# A minibinder against a Rab-GAP TBC domain-containing protein

The binder covered a largely helical surface, part hydrophobic and part polar, on a Rab-GAP TBC domain-containing protein from Eumetazoa. The target sequence may represent one domain of that protein.

Target: MIRNIEADSFWCMSKLLDGIQDNYTFAQPGIQNKVKALEELVSRIDEDIHGHFKKYEVEYLQFAFRWMNNLLMRELPLRCTIRLWDTYQVEPTEGFSHFHLYVCAAFLIEWRKEILSMVDFQGLLMLLQNLPTIHWGNEEVGLLLAEAYRLKYMFADAPNHYKR

Starting 84-residue binder: SEPRRFFRDLDSIFDRLLRRIENSDLSPEEKIQRMIRAMSAFTDRVLPILMEADDEDAERILRRFFRARRKFFRLFFRFLKQYL

Backbone model:
Amino acid sequence: MIRNIEADSFWCMSKLLDGIQDNYTFAQPGIQNKVKALEELVSRIDEDIHGHFKKYEVEYLQFAFRWMNNLLMRELPLRCTIRLWDTYQVEPTEGFSHFHLYVCAAFLIEWRKEILSMVDFQGLLMLLQNLPTIHWGNEEVGLLLAEAYRLKYMFADAPNHYKR
Amino acid sequence: SEPRRFFRDLDSIFDRLLRRIENSDLSPEEKIQRMIRAMSAFTDRVLPILMEADDEDAERILRRFFRARRKFFRLFFRFLKQYL
Repeated sequence: MIRNIEADSFWCMSKLLDGIQDNYTFAQPGIQNKVKALEELVSRIDEDIHGHFKKYEVEYLQFAFRWMNNLLMRELPLRCTIRLWDTYQVEPTEGFSHFHLYVCAAFLIEWRKEILSMVDFQGLLMLLQNLPTIHWGNEEVGLLLAEAYRLKYMFADAPNHYKR
Repeated sequence: SEPRRFFRDLDSIFDRLLRRIENSDLSPEEKIQRMIRAMSAFTDRVLPILMEADDEDAERILRRFFRARRKFFRLFFRFLKQYL
């Protein structure tokens, strides 16, 4: 429980939250462009997921608008969200907004098996709006972040190179 | 315009909810959880308004929505600090 965070962790967390509040903009012009960027990224990373969304007519905006706008705060347990946001503070290039794109892609790919098992529009959309993260903790967030960094390395370093 | 009016009404409701949460005697944790639900509901309701609006209205609505989001995060971080 977050209330039981040690005093040293509290000081680090408080400093992080001040930084987010003061130094990052949560207003992102062109949020629809960021959702489009997620679609393009996923189409390059995982053609099966992308094709599945096309087949069942699920649009990325229908689930990713909230993911982008609210920085996954509804999608993750509070403790996981705070750890994710702590990582955003240390992201030096293009700010946390750019890294968040890769976190969302990694998050989507984490649920590949479940996504591909849904074979109608309603079931698929309900899953995407209620991904089962209630038991996530530090290990799951660490794996998500590691995958997001891997994707960023593979796809951001060569915007003019279509590695896939 | 009709989309801007719908947004204004939603924005007013959201602002009142935030003020009620802020002024309540709920614990910081309860305030945080209610704020998350309120922001999620607000976000979900703004999306169809943006999809129906023309480009000019959508831009104006989005700018006001981001202003509300900034206000939300300032308050959210205040309660998060109290909780921690």

The binder's second helix lay along the target's Leu61, Phe65, Arg66, Asn69, Asn70, Met73 and Arg74, while its third extended toward the target's Ile20, Ile82 and Trp85. All structures and binding changes here were computed, and none was observed experimentally. Each candidate was built from and compared with the reference, the best design up to that point.

## The target's Asn69 and Met73 region

Candidate 1 changed threonine 43 to leucine, phenylalanine 73 to isoleucine and leucine 84 to serine. The threonine had hydrogen-bonded to the target's Asn69 and Asn70, the phenylalanine had met its Met73 and Trp85, and the leucine its Met13. The binder was predicted to underperform the reference by far. It could not be placed reliably, perhaps because polar and hydrophobic contacts were disturbed together.

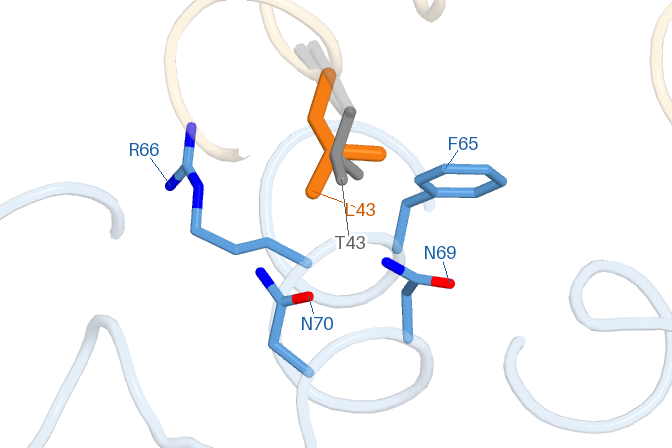
Threonine 43 to leucine near the target's Phe65, Arg66, Asn69 and Asn70, with the old side chain gray, the new one orange and target residues blue. These views use one predicted model apiece and draw its polar contacts as dashes; only those that persist from model to model count as bonds in the text.

Candidate 2 changed arginine 69, hydrogen-bonded to the target's Asn69, and phenylalanine 73, against its Met73 and Trp85, both to lysine. The predicted verdict was an impaired binder. Lys69 kept the bonds, but Lys73 turned to the target's Gln21, Tyr24 and Thr25. Abandoning the hydrophobic patch was the likelier cost.

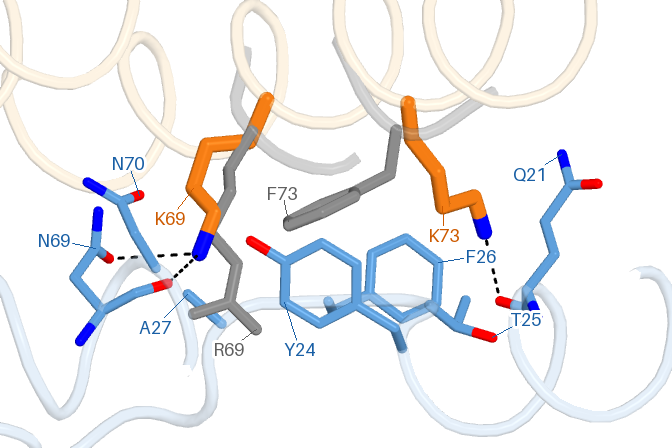
Arginine 69 and phenylalanine 73 to lysine, near the target's Gln21, Tyr24, Thr25 and Asn69.

Candidate 3 changed threonine 43 to histidine, aspartate 44 to tyrosine and arginine 69 to glutamine. These residues had supplied the hydrogen bonds to the target's Asn69 and Asn70 and the salt bridge to its Arg66. Against the reference, the prediction was far worse. No dependable arrangement emerged, so the loss could not be traced to one edit.

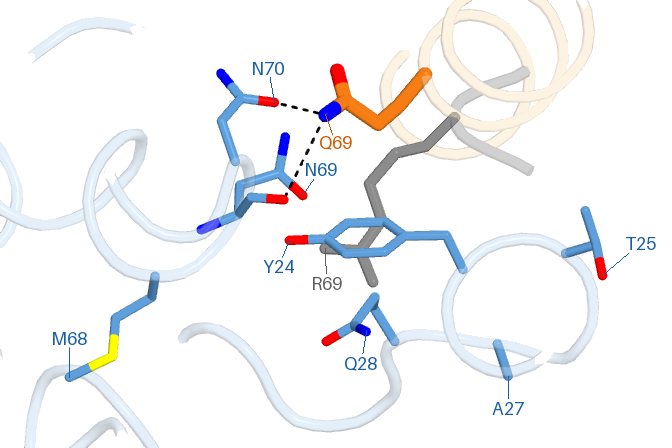
Arginine 69 to glutamine, near the target's Tyr24, Asn69 and Asn70.

Candidate 4 changed leucine 47, which rested on the target's Leu61 and Phe65, to phenylalanine, and arginine 69, the partner of its Asn69, to lysine. Predicted binding fell far short of the reference. Both kept their partners and Lys69 added the target's Tyr24, but the binder moved, possibly to accommodate the bulkier ring.

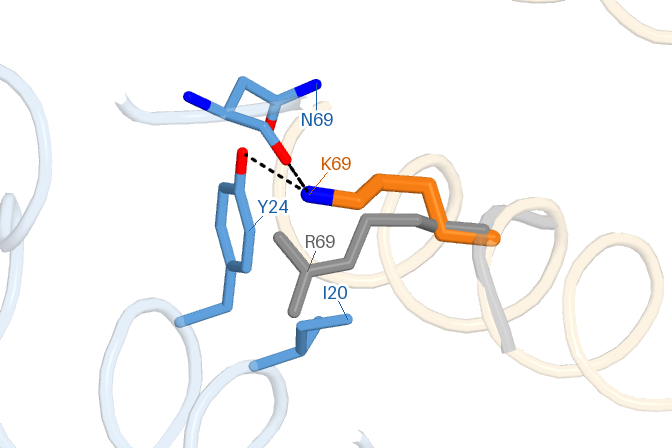
Arginine 69 to lysine near the target's Ile20, Tyr24 and Asn69, with the old binder laid onto the new pose.

Candidate 5 changed leucine 47 to phenylalanine and phenylalanine 73 to valine, altering the contacts with the target's Leu61 and Phe65 and with its Met73 and Trp85. The computed verdict was a severely impaired binder. Its placement was uncertain; extra bulk at one site and too little at the other may have spoiled the fit.

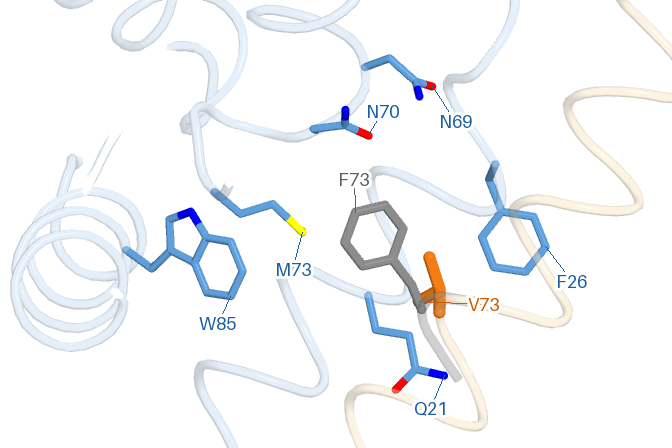
Phenylalanine 73 to valine, near the target's Met73 and Trp85.

Candidate 6 changed isoleucine 36 to valine, and arginine 70 and phenylalanine 73 to leucine. The isoleucine had touched the target's Met73 and Arg74, the arginine had grazed its Thr25, and the phenylalanine had met its Met73 and Trp85. The prediction came out far worse, with no trustworthy complex. Shortened hydrophobic side chains may have left gaps.

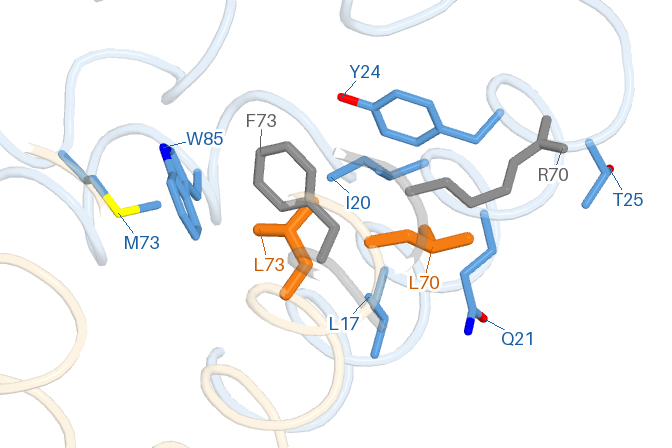
Phenylalanine 73 and arginine 70 to leucine, near the target's Thr25, Met73 and Trp85.

## The binder's periphery and the target's Trp85 patch

Candidate 7 changed arginine 37 to glutamate and alanine 58 to serine, neither of which had consistently touched the target. The binder was predicted to outperform the reference. It settled into a shifted position, but the new residues also stayed clear, so contacts did not explain the gain. Both edits were carried forward.

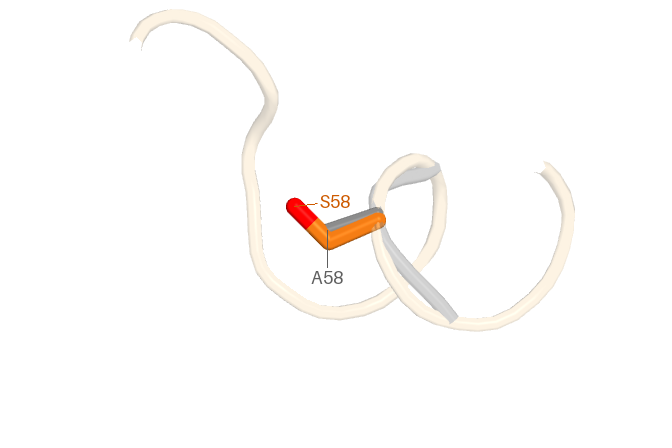
Alanine 58 to serine, with the old binder laid onto the new pose and no target residue close enough to draw.

Candidate 8 changed phenylalanines 72 and 77 to leucine. The first had touched the target's Met73, the second its Met13 and Trp85. The predicted verdict was a greatly impaired binder. Neither leucine held a contact, and the binder moved, taking its Tyr83 off the target's Leu78. The rings probably provided reach that leucine lacked.

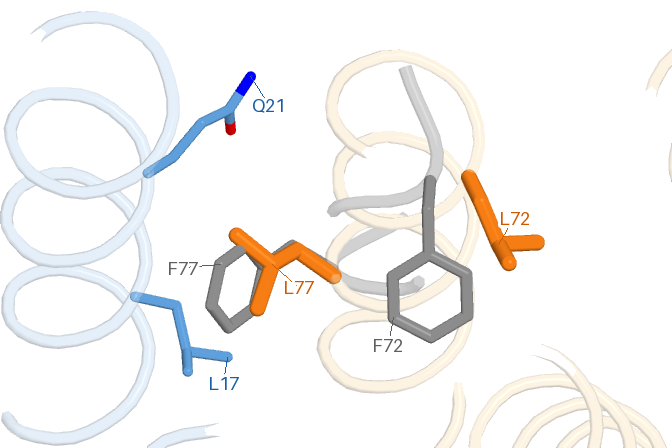
Phenylalanines 77 and 72 to leucine near the target's Leu17 and Gln21, with the old binder laid onto the new pose.

Candidate 9 changed only leucine 80, which lay against the target's Ile82, to glutamate. Modelled binding was far worse than the reference's. The binder adopted a different orientation, with Glu80 still on that isoleucine but close to the target's Asp86. Like charges beside a hydrophobic contact were the likely problem.

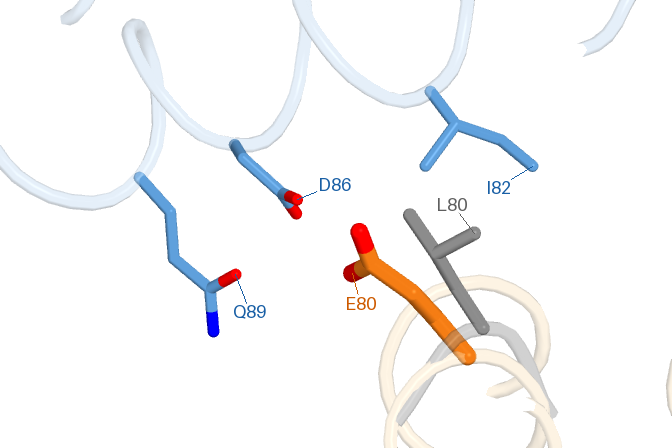
Leucine 80 to glutamate near the target's Ile82, Asp86 and Gln89, with the old binder laid onto the new pose.

## The target's Arg66, Asn69 and Met73

Candidate 10 changed threonine 43 to glutamine. The threonine had nestled against the target's Phe65, Arg66 and Asn69, hydrogen-bonding to Asn69 and Asn70. The binder was expected to underperform the reference. Glutamine retained the bonds but lost the close packing, suggesting that threonine's compact shape mattered alongside its hydroxyl.

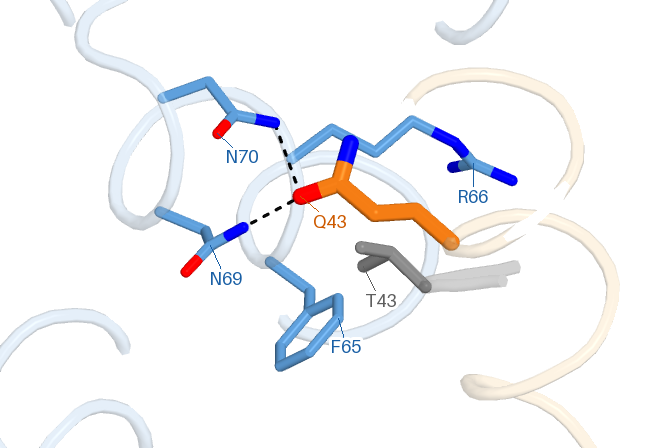
Threonine 43 to glutamine, near the target's Phe65, Arg66, Asn69 and Asn70.

Candidate 11 changed arginine 69, hydrogen-bonded to the side chain and backbone of the target's Asn69, to leucine. The predicted verdict was an improved binder, and the edit was kept. Leu69 leaned on the target's Tyr24. As the binder shifted, its Met39, Phe66 and Arg70 reached the target's Asn70, Gln28 and Gln21, respectively. Hydrophobic packing apparently outweighed bonds that required confining a flexible, charged side chain.

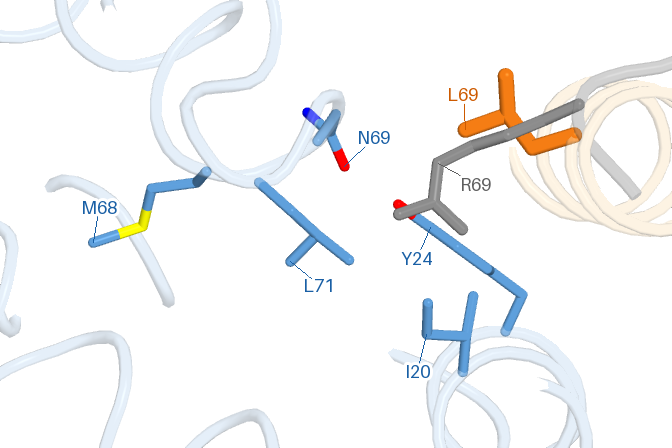
Arginine 69 to leucine, near the target's Ile20, Tyr24 and Asn69.

Candidate 12 changed phenylalanine 72, against the target's Met73, to tyrosine. The prediction was worse than for the reference. The ring kept its contact, so contacts offered little explanation, though the added hydroxyl may have been partly buried without a partner.

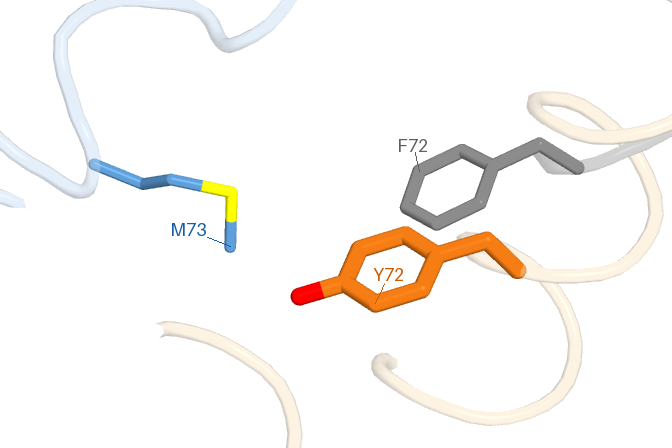
Phenylalanine 72 to tyrosine, beside the target's Met73.

Candidate 13 changed aspartate 44, salt-bridged to the target's Arg66, to tyrosine. The binder was predicted to trail the reference by a wide margin. Tyrosine touched that arginine but could not balance its charge, and the binder's Arg70 lost its bonds to the target's Gln21 and Tyr24. The salt bridge probably helped hold the whole binder in register.

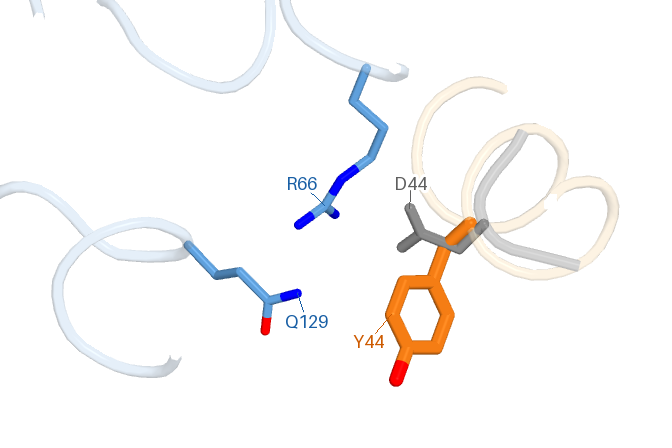
Aspartate 44 to tyrosine, near the target's Arg66 and Gln129.

## The target's Tyr24 and Arg74 flanks

Candidate 14 changed phenylalanine 66 to leucine and phenylalanine 72 to isoleucine. The first had covered the target's Tyr24 and Gln28, the second its Met73. The computed verdict was an impaired binder. Leu66 retained only the target's Tyr24 and Ile72 lost contact, suggesting that the smaller side chains covered too little surface.

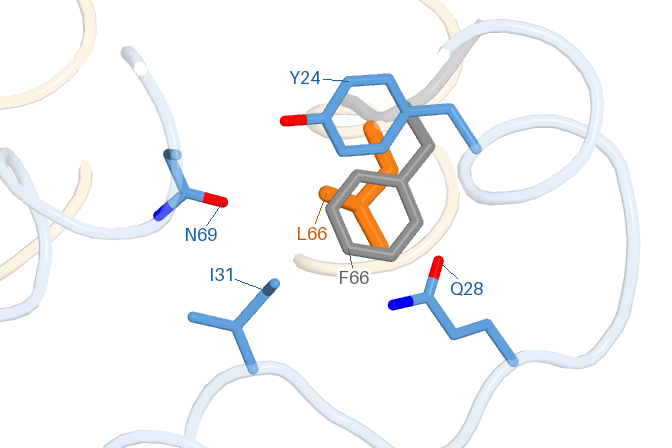
Phenylalanine 66 to leucine, near the target's Tyr24, Gln28 and Asn69.

Candidate 15 changed valine 46 to methionine, phenylalanine 66 to valine and phenylalanine 73 to threonine. The valine had brushed the target's Phe65, Phe66 had met its Tyr24 and Gln28, and Phe73 had spanned its Ile20, Tyr24, Met73 and Trp85. The prediction was far worse. In the displaced binder, Met46 engaged the target's Phe65, but Val66 reached only its Gln21 and Thr73 only its Leu17. Losing the rings probably outweighed that gain.

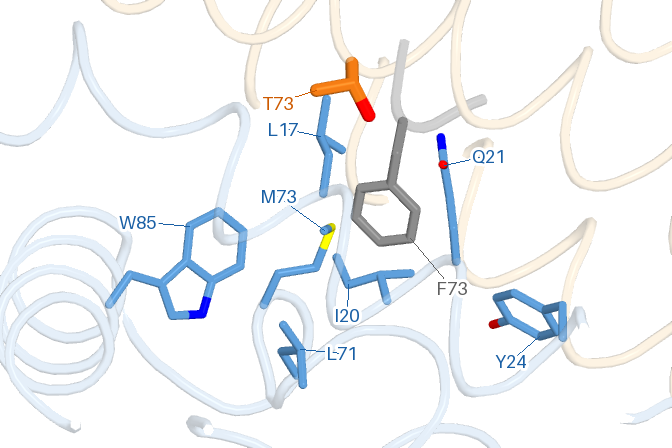
Phenylalanine 73 to threonine, near the target's Leu17, Ile20, Tyr24, Met73 and Trp85.

Candidate 16 changed serine 40, against the target's Arg74, to glycine, and phenylalanine 76, against its Met73 and Trp85, to tyrosine. The binder was predicted to underperform the reference heavily. It moved, leaving Gly40 with only glancing contacts and Tyr76 with only the tryptophan. Glycine may have loosened the helix, or the hydroxyl may have disrupted the packing.

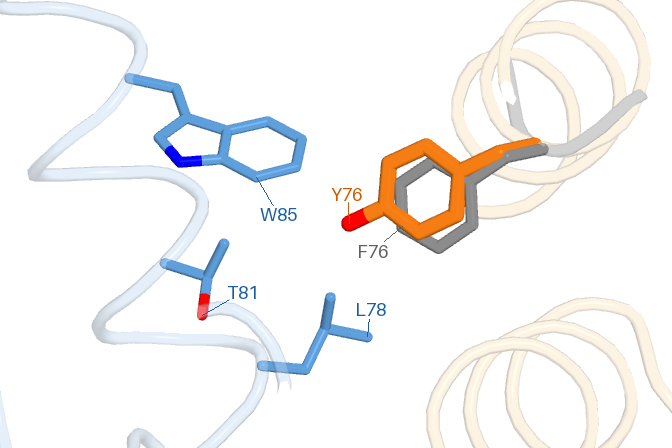
Phenylalanine 76 to tyrosine near the target's Leu78, Thr81 and Trp85, with the old binder laid onto the new pose.

Candidate 17 changed phenylalanine 6 to glutamine, serine 40 to alanine and phenylalanine 66 to tyrosine. Phe6 had made no lasting contact, Ser40 had touched the target's Arg74, and Phe66 its Tyr24 and Gln28. The predicted verdict was an improved binder, and all three edits were kept. Gln6 stayed clear, Ala40 retained the target's Arg74, and Tyr66 kept its Tyr24 while hydrogen-bonding to its Asn69. That bond and alanine's helical preference were plausible contributors, though no edit was isolated.

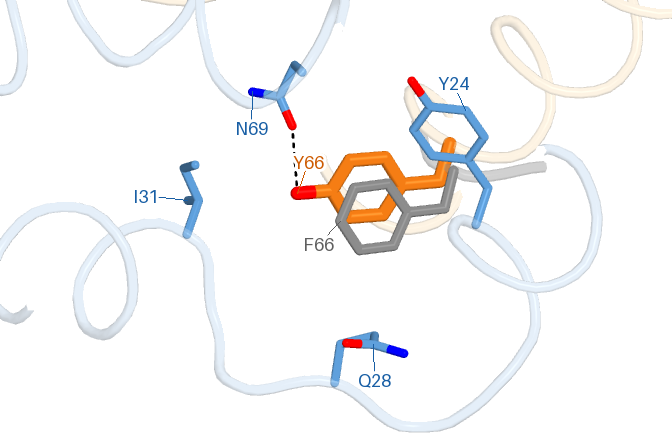
Phenylalanine 66 to tyrosine, near the target's Tyr24, Gln28 and Asn69.

Candidate 18 changed alanine 40, against the target's Arg74, to glutamine, and arginine 70, which touched its Thr25 and hydrogen-bonded to its Gln21 and Tyr24, to methionine. Predicted binding was worse than the reference's. Gln40 gained a bond to the target's Arg74, while Met70 lay on its Ile20, Gln21 and Tyr24 without bonding. The lost polar contacts or extra bulk at position 40 may have been responsible.

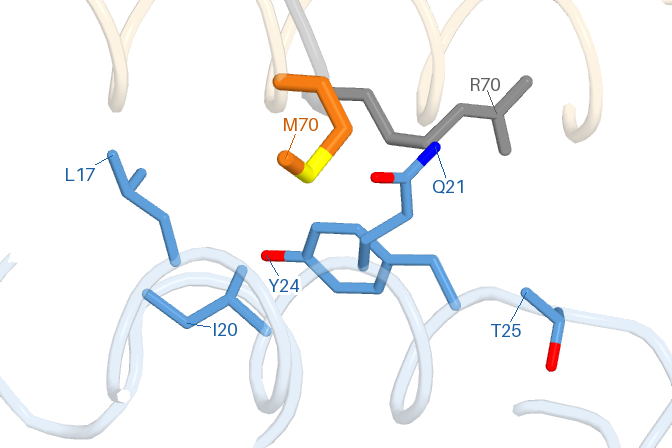
Arginine 70 to methionine, near the target's Ile20, Gln21, Tyr24 and Thr25.

## The whole interface

Candidate 17 was the best design, predicted to bind far better than the start, with a confidently modelled interface. It carried glutamine 6, glutamate 37, alanine 40, serine 58, tyrosine 66 and leucine 69.

Final binder: SEPRRQFRDLDSIFDRLLRRIENSDLSPEEKIQRMIEAMAAFTDRVLPILMEADDEDSERILRRFYRALRKFFRLFFRFLKQYL

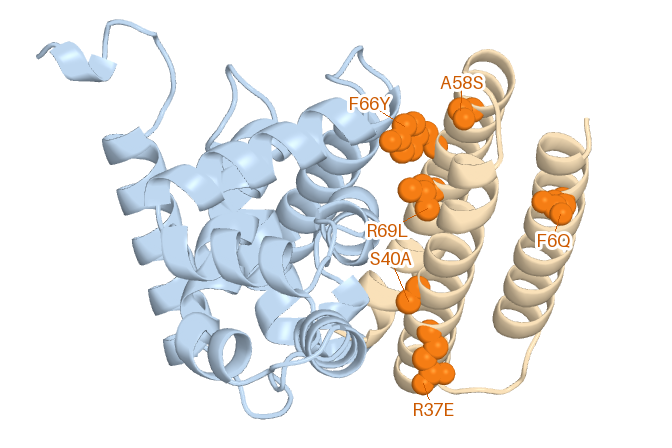
The final complex, with the target pale blue, the binder pale orange and side chains that differ from the start as orange spheres.

On the binder's third helix, the predictions favored phenylalanines at 72, 73, 76 and 77 over the hydrophobic patch around the target's Met73 and Trp85, with leucine 80 against its Ile82. Every replacement of phenylalanine 73 fared worse, although always alongside other edits. Beside the target's Tyr24, they favored leucine at binder position 69 and, less certainly, tyrosine at 66 and arginine at 70 for their hydrogen bonds.

On the second helix, they favored compact, polar threonine at 43 and aspartate at 44 opposite the target's Arg66. Edits made only in combination also pointed to alanine at 40 and leucine at 47. The predictions argued against shrinking the binder's aromatic side chains, adding a hydroxyl at 72, lengthening residue 43, giving up the salt bridge, or placing a negative charge near the target's Asp86.